# Editing a nanobody against a bacterial effector binding domain

A methionine on a surface loop is the landmark of this site. Its flexible, oily side chain is followed in the chain by a proline and a glycine, and nearby helices contribute aromatic rings and acidic groups. The target is the effector binding domain protein, a transcriptional regulator, from *Fimbriimonas ginsengisoli*. The sequence shown may be one domain of it.

Target sequence: MDLIERSTVRLGTIRRVGPYGSEISHLFERLGQIAGPAGLFAAPGVETMALYHDDPRTTATNELRSDAAVTVPAGVPMPDGLTEFTLPGGRYARYVHIGPYDGLGDAWKRFTSDWMPKSGHIARTNVPVVENYMNMPGSVPDDQLRTELYIPIE

Starting nanobody: QVQLVESGGGSVQPGESLRLSCQASGRTFGVMTMAWYRQAPGKQRELVARITIEGITNYGDSAWGRFTISRDNTRNTVYLQMTSLNVEDTAVYYCNGIDVFYKKSDPPREYWGRGTQVTVSS

The predicted pose of the binder on its target:
Amino acid sequence: MDLIERSTVRLGTIRRVGPYGSEISHLFERLGQIAGPAGLFAAPGVETMALYHDDPRTTATNELRSDAAVTVPAGVPMPDGLTEFTLPGGRYARYVHIGPYDGLGDAWKRFTSDWMPKSGHIARTNVPVVENYMNMPGSVPDDQLRTELYIPIE
Amino acid sequence: QVQLVESGGGSVQPGESLRLSCQASGRTFGVMTMAWYRQAPGKQRELVARITIEGITNYGDSAWGRFTISRDNTRNTVYLQMTSLNVEDTAVYYCNGIDVFYKKSDPPREYWGRGTQVTVSS
């Protein structure tokens, strides 16, 4: 784990409300149906991420908000069906996960339950945590997938 | 469920060109890494070309410099432009897609077309 400074980024998002988990892939299917034809994945510097807005320890499972999101360049109109969200820049704690997506749950648990309490950093509560997909299945073997987890910090 | 349907195969003479198309049914094309594979009789299936959702391409050794993969996300279609064909290119060509955001539990979301025959003979 380490610290990074992120720039503010403009996102197009699709939201679900309910348990965090495997349902996110269906949300990305919907995102892809809009973002693909709109050319968003081909834009230079594209980031594709999941956003998790609520702490499952304090928010009821059926009220948890998660988004599938892709960056939308400045000056590009937001495609119909995507909601604009500004992910604030600033300091983030980063956990780098190398491996299959099946390991992301344990990675989040280690990051939030083990590392963050000992780190001396305070999580910001008005900014979602981020699961940022740095490469894609099919382009590398699953044991080389790189997913970066971000917790916004003060 | 996704179905992948190849077209554009056929018989050609050495030195000629062909363009293969693969159309995806269903709603996942925009989040799939797409690829072409081929299999000649008695040989193992081999990668020809791959293209990611970002448009990053990779080519198998036999395709380098002669074949071009491209995608049209508005038509849910991936293409393989083949030029300077020779007899060794005779094979069944298969469209392949991998959903890049699967999270597990069920089988991997990898899809295969039924294939289209390409025959190069003089």

Every structure and every effect on binding here was computed by a prediction model, and none was measured. Residues are numbered sequentially along each chain, without an antibody numbering scheme.

In the starting model, the nanobody reached that methionine, M136, with I53 from CDR2 and with V100 and F101 from CDR3. Its CDR1 lay across the target's helix at E29 and Q33. Each design was made from the best one so far, called the incumbent, and compared with it.

## I53V

Shortening this CDR2 residue with I53V was predicted to impair binding severely. The isoleucine had rested against the target's F41 and M136, and with valine the nanobody could not be placed with confidence. Valine is only one carbon smaller, which suggests that this hydrophobic contact depended on a close fit.

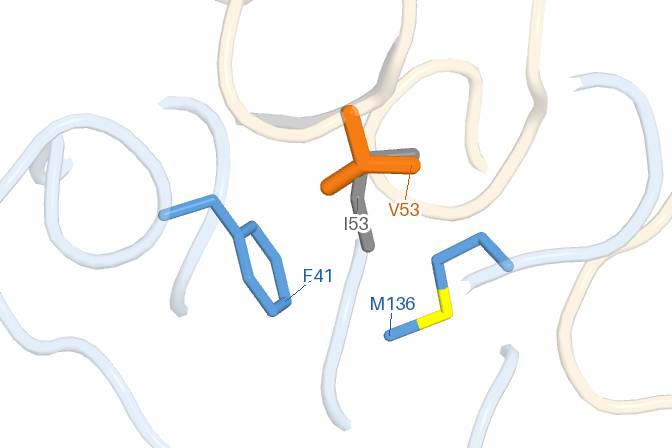
The I53V edit beside target residues F41 and M136, with the old side chain in gray, the new one in orange and the target's residues in blue. Only one of the repeated predictions is pictured each time, with dashes for its possible hydrogen bonds; a bond that most other predictions lack is treated as absent in the text.

## E54F/D99H/Y102V

The combination E54F/D99H/Y102V was predicted to improve binding greatly, and it became the incumbent. In CDR2, E54 had only grazed a largely hydrophobic patch, whereas F54 settled against the target's F41, V46, T48 and M136. In CDR3, D99 had held a negative charge near the target's E29. H99 instead formed a hydrogen bond to that glutamate and lay against both it and S25.

There were losses too. V102 gave up the tyrosine's contact with the target's P137 and its hydrogen bond to D142, and the binder's R27 lost a backbone hydrogen bond to the target's Q33. Removing poorly placed negative charges may have outweighed these costs, but this design could not divide the credit among its edits.

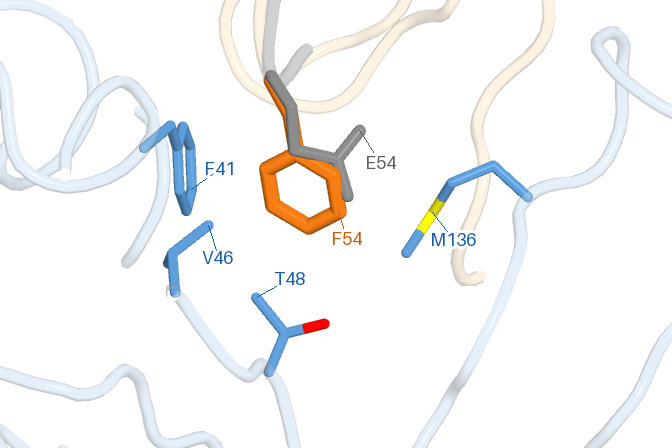
The E54F edit with target residues F41, V46, T48 and M136.

## I98Q

With I98Q in CDR3, the nanobody was expected to be a much weaker binder. Glutamine traded the isoleucine's contact with the target's P137 for a hydrogen bond to the backbone of G138. Next door, the binder's H99 lost its hold on the target's S25 and E29. The new polar bond apparently did not make up for the lost packing and the disturbed neighbor.

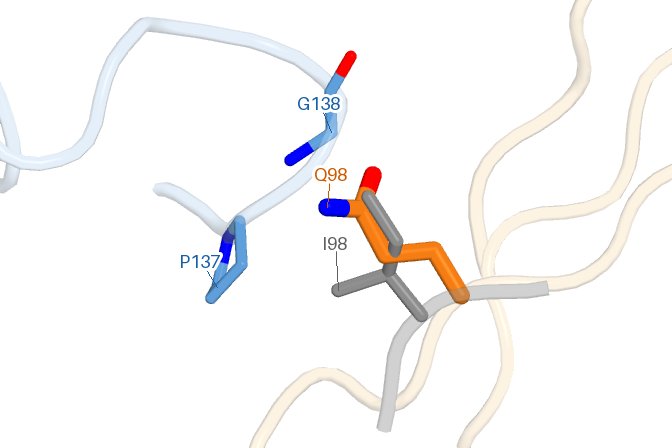
The I98Q edit beside the target's P137 and G138.

## F54L

The CDR2 edit F54L was predicted to be strongly deleterious. Leucine still touched the target's F41 and M136 but no longer reached V46 or T48. That was the visible difference, although this comparison could not tell whether the penalty came from the missing contacts or from accommodating leucine's branched shape.

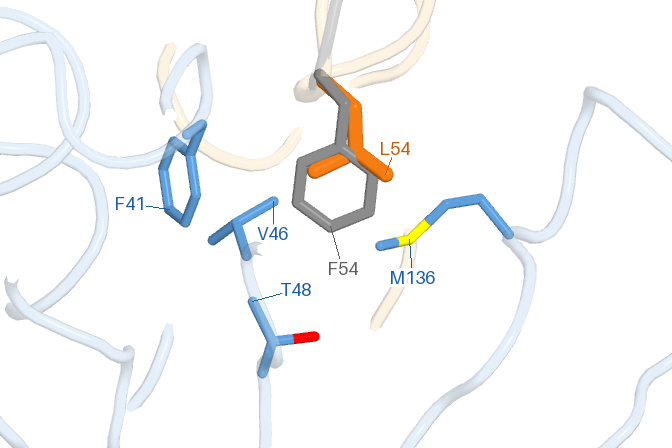
The F54L edit among target residues F41, V46, T48 and M136.

## F101L

In CDR3, F101L was predicted to weaken binding sharply. The phenylalanine had nestled among the target's F28, T48 and Y133, and the leucine variant yielded no reliable arrangement of the complex. A flat ring probably suited these aromatic neighbors in a way that a smaller aliphatic group could not.

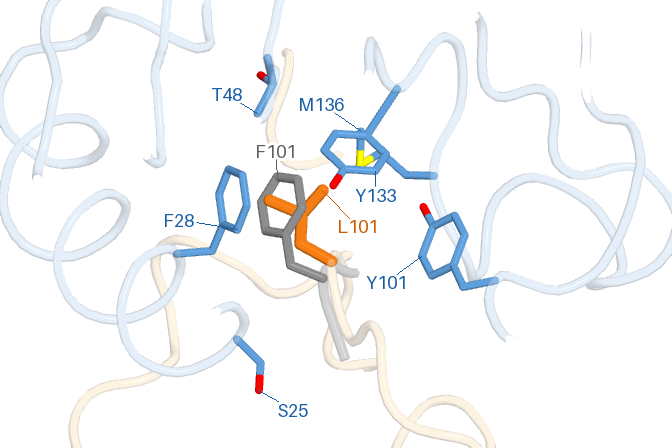
The F101L edit with the target's F28, T48, Y133 and surrounding residues.

## H99V

A large loss of binding was predicted for H99V. Histidine had contacted the target's S25 and hydrogen bonded to E29, while valine, with no polar group on its side chain, merely brushed E29. Elsewhere in CDR3, I98 left the target's P137, V100 lost its backbone hydrogen bond to the target's Y101, and R109 switched its salt bridge from the target's D142 to E29. The histidine may therefore have helped to position the loop as a whole.

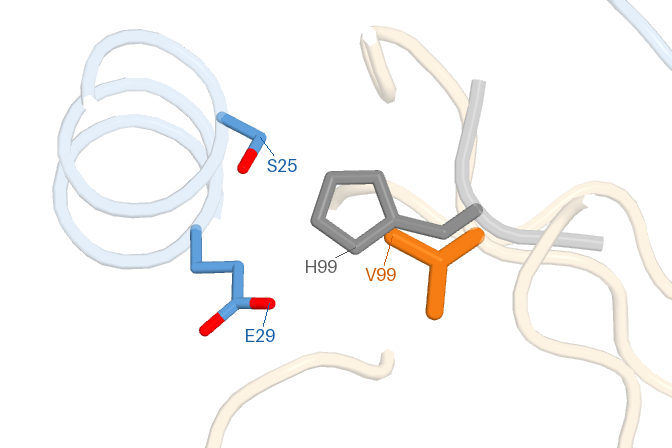
The H99V edit near the target's S25 and E29.

## F54Y

Adding a hydroxyl through F54Y was predicted to be beneficial, and the edit was carried forward. Tyrosine kept the ring's contacts with the target's F41, V46, T48 and M136, and added hydrogen bonds to both the backbone and the side chain of T48. A ring lying here may be better accommodated when its tip can pair with the polar edge of the patch.

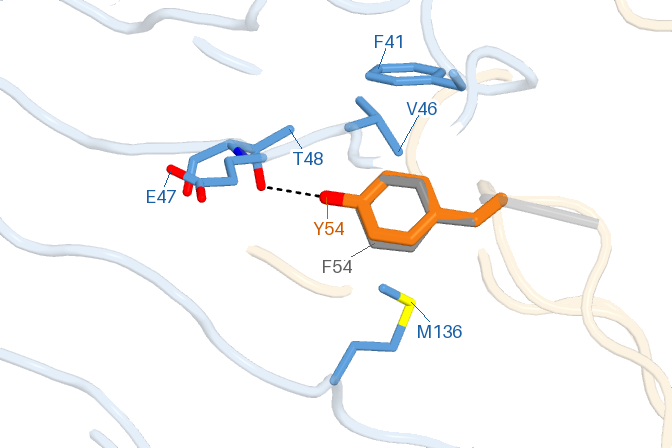
The F54Y edit with target residues F41, V46, E47, T48 and M136.

## K103Y

The design carrying K103Y in CDR3 was expected to be a weaker binder than the new incumbent. Lysine had stretched along the target's Y101, L104 and Y133, ending in a salt bridge to E131 and a hydrogen bond to Y133. Tyrosine lay against the target's I24 and Y101 and made neither polar link. A flexible, positively charged chain seemed the better match.

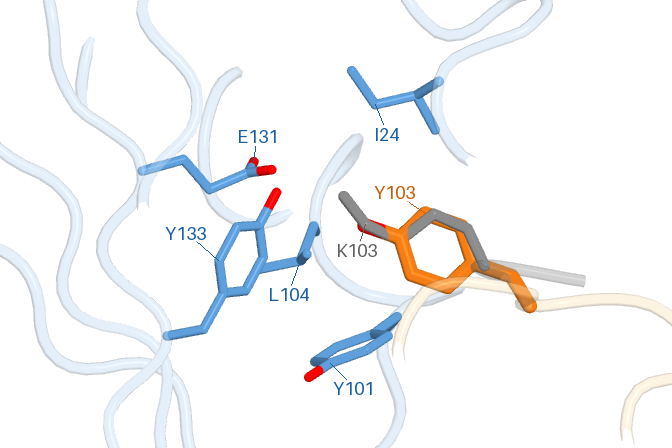
The K103Y edit with the target's I24, Y101, L104, E131 and Y133.

## R50S

R50S, at the start of CDR2, was predicted to be roughly neutral, and the incumbent stayed. Arginine had touched the target's G138 and hydrogen bonded to its backbone, while serine made no lasting contact. That bond apparently contributed little overall, as can happen when water is an equally good partner.

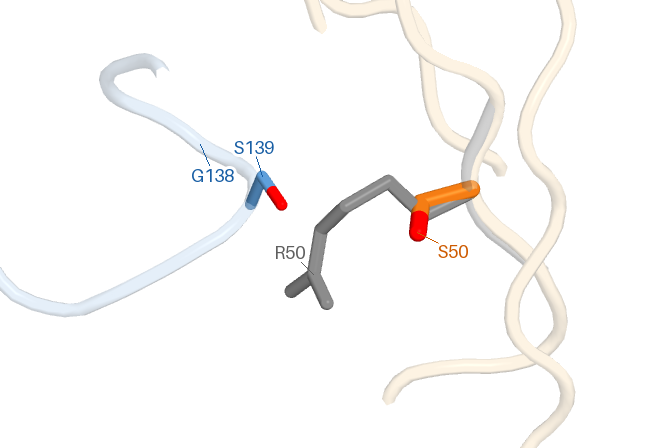
The R50S edit beside the target's G138 and S139.

## I98K

Introducing a charge with I98K was predicted to impair binding heavily. Where isoleucine had sat against the target's P137, lysine only skimmed P137, G138 and D142. The binder's R109 also lost its salt bridge to the target's D142. As with glutamine, a longer polar side chain seemed a poor substitute for a compact hydrophobic one against the proline.

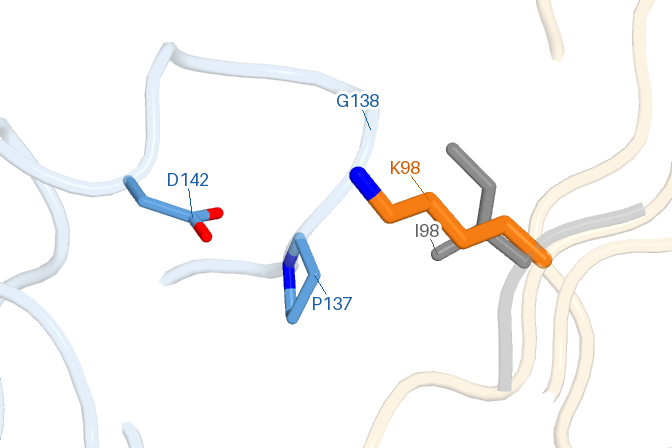
The I98K edit near target residues P137, G138 and D142.

## I53R

I53R was predicted to be highly deleterious. No dependable model of the complex emerged, so there were no new contacts to inspect. A long, charged arginine was plausibly ill suited to the nonpolar spot that isoleucine had filled beside the target's F41 and M136.

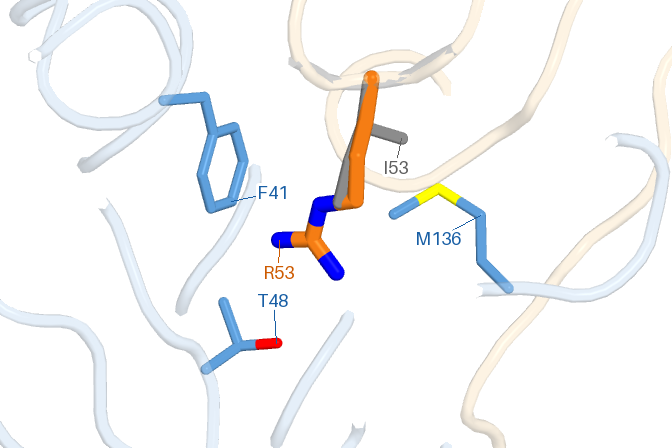
The I53R variant laid onto the earlier design's pose, with the target's F41, T48 and M136.

## I53S

The I53S design was also expected to be a far weaker binder, and its placement on the target was again uncertain. Small, polar serine could offer the target's F41 and M136 little of isoleucine's surface. Together with valine and arginine, it suggested that both size and hydrophobicity mattered here.

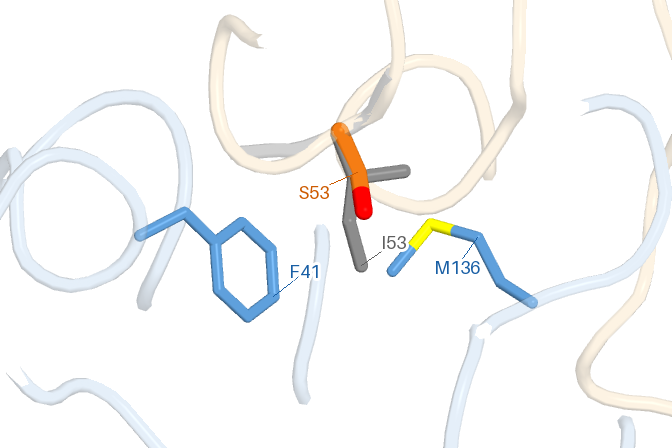
The I53S variant laid onto the earlier design's pose, beside the target's F41 and M136.

## Y54G

Removing the side chain with Y54G was predicted to leave binding about the same, and tyrosine was retained. Glycine lost the ring's packing and the hydrogen bonds to the target's T48, keeping only a faint touch on F41 and A42. Meanwhile, the binder's framework residue N73 gained a hydrogen bond to the backbone of the target's G36, and the binder's F101 regained contact with the target's M136.

Those gains may have compensated, but the contacts do not fully explain why glycine was tolerated when leucine was not. An aromatic ring was evidently not essential at this position.

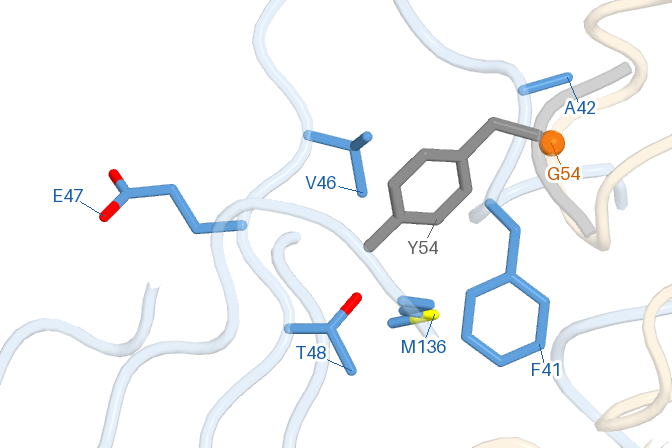
The Y54G edit with the target's F41, A42, V46, E47, T48 and M136.

## P108N

The CDR3 edit P108N was predicted to improve binding, and this design became the incumbent. Neither proline nor asparagine made a persistent contact with the target, but other parts of the loop shifted. The binder's K103 left the target's Y101 and E131 for D102, the binder's K104 met the target's D142, and H99 let go of the target's S25. Replacing a rigid proline may have let the loop settle differently, though the contacts alone do not account for the gain.

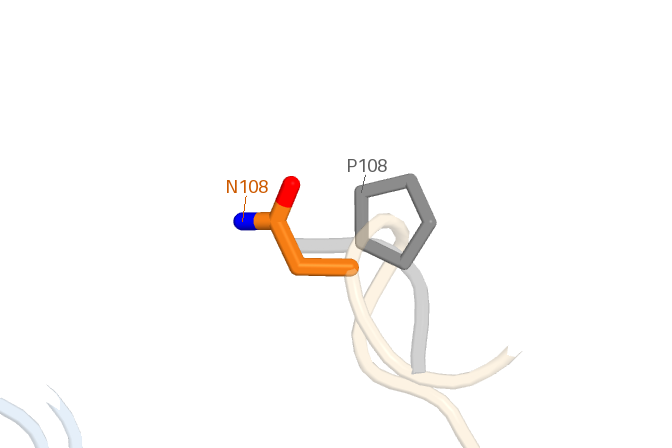
The P108N edit, with no target residue close enough to be drawn.

## S105R

S105R was predicted to be essentially neutral and was not kept. This CDR3 serine had lain at the very edge of the target's D102, and arginine found no stable partner. Placing a positive charge in the vicinity of an acid was not enough to create a salt bridge.

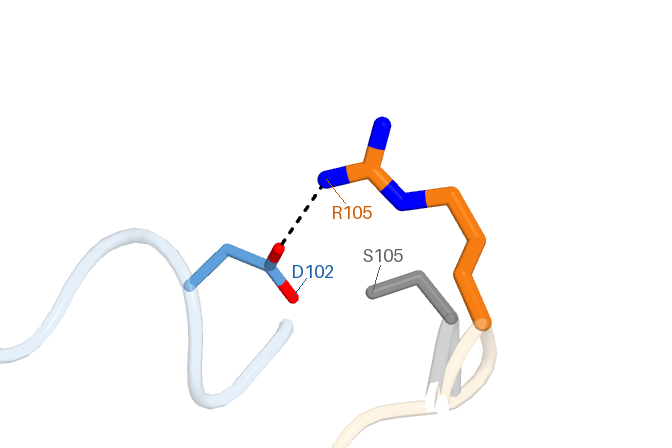
The S105R edit near the target's D102.

## R50K/I98F/R109W

Together, R50K/I98F/R109W were predicted to impair binding greatly. K50 preserved the hydrogen bond to the backbone of the target's G138, and F98 still met P137, but neither lay against G138 any longer. W109 lost the arginine's contact with the target's P137 and its salt bridge to D142, although the binder's K104 took up a bridge to that aspartate. The backbone hydrogen bond from the binder's V100 to the target's Y101 also disappeared. The penalty could not be assigned to any single edit.

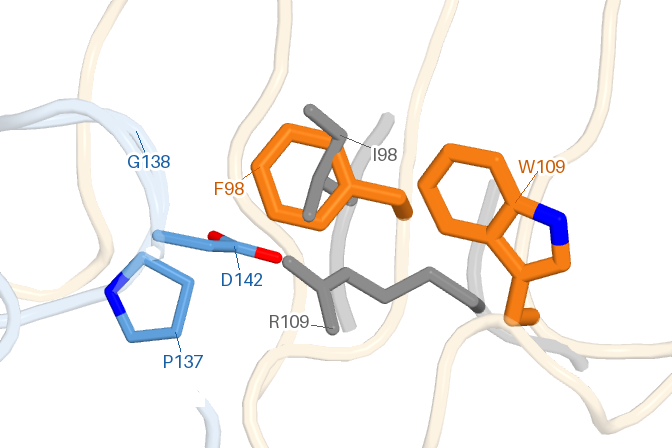
The I98F and R109W edits with target residues P137, G138 and D142.

## R50K/V100S/F101K

The R50K/V100S/F101K design was expected to be a much weaker binder, and its position on the target could not be established. In the incumbent, R50 had met the target's G138, V100 had covered M136 and P137, and F101 had sat among F28, T48 and Y133. Making both hydrophobic CDR3 residues polar was a likely cause, consistent with the earlier sensitivity of F101, but the edits were not separated.

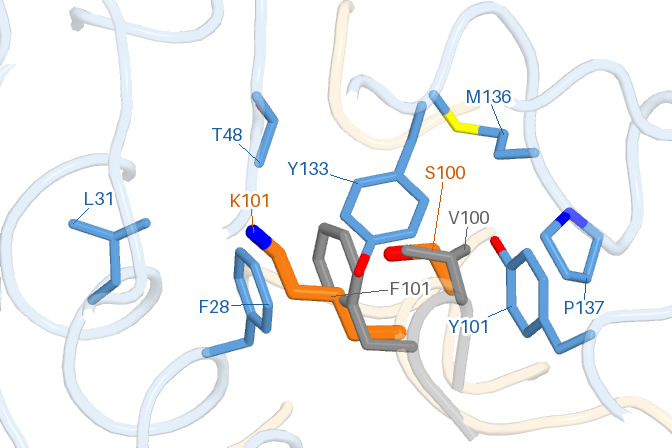
The F101K and V100S edits laid onto the earlier design's pose, with target residues including F28, T48, Y133, M136 and P137.

## T33D/I53V/F101L

T33D/I53V/F101L was predicted to be severely deleterious and gave no trustworthy complex. In CDR1, T33 had hydrogen bonded to the backbone of the target's P137 and touched G138. Because I53V and F101L had each been very costly alone, this design revealed little about the aspartate.

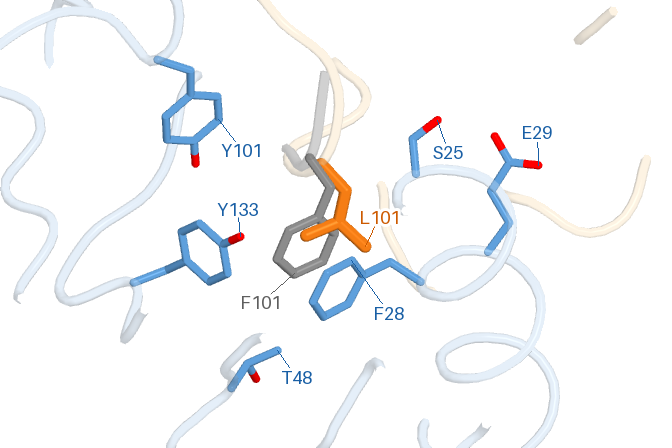
The F101L edit laid onto the earlier design's pose, with target residues including F28, T48, Y101 and Y133.

## The best design and what the target wants

The best design overall carried E54Y/D99H/Y102V/P108N. Its interface was modelled with confidence, and it was expected to be a much stronger binder than the starting nanobody.

Final sequence: QVQLVESGGGSVQPGESLRLSCQASGRTFGVMTMAWYRQAPGKQRELVARITIYGITNYGDSAWGRFTISRDNTRNTVYLQMTSLNVEDTAVYYCNGIHVFVKKSDPNREYWGRGTQVTVSS

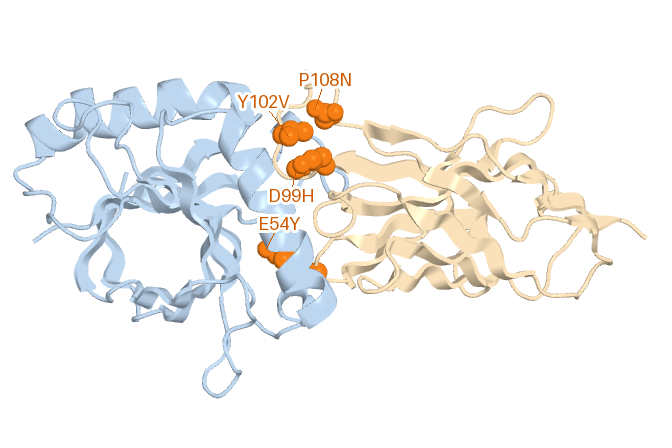
The whole final complex, with the target in pale blue, the binder in pale orange and the side chains that differ from the start as orange spheres.

The predictions favored closely fitted hydrophobic side chains at the center of the interface. These were the binder's I53 against the target's F41 and M136, its F101 among the target's F28, T48 and Y133, and its I98 on the target's P137. Even conservative edits were costly at positions 53 and 101, as were the polar and charged replacements at 98.

Around that center, they favored histidine at binder position 99, hydrogen bonded to the target's E29, along with lysine over tyrosine at 103 and asparagine over proline at 108. Position 54 did well with a tyrosine reaching the target's T48, and about equally well with glycine. Positions 50 and 105 tolerated the single edits tried.

The choices to avoid, according to the predictions, were smaller or charged residues at binder position 53, loss of the ring at 101, long polar side chains at 98, valine at 99 and leucine at 54.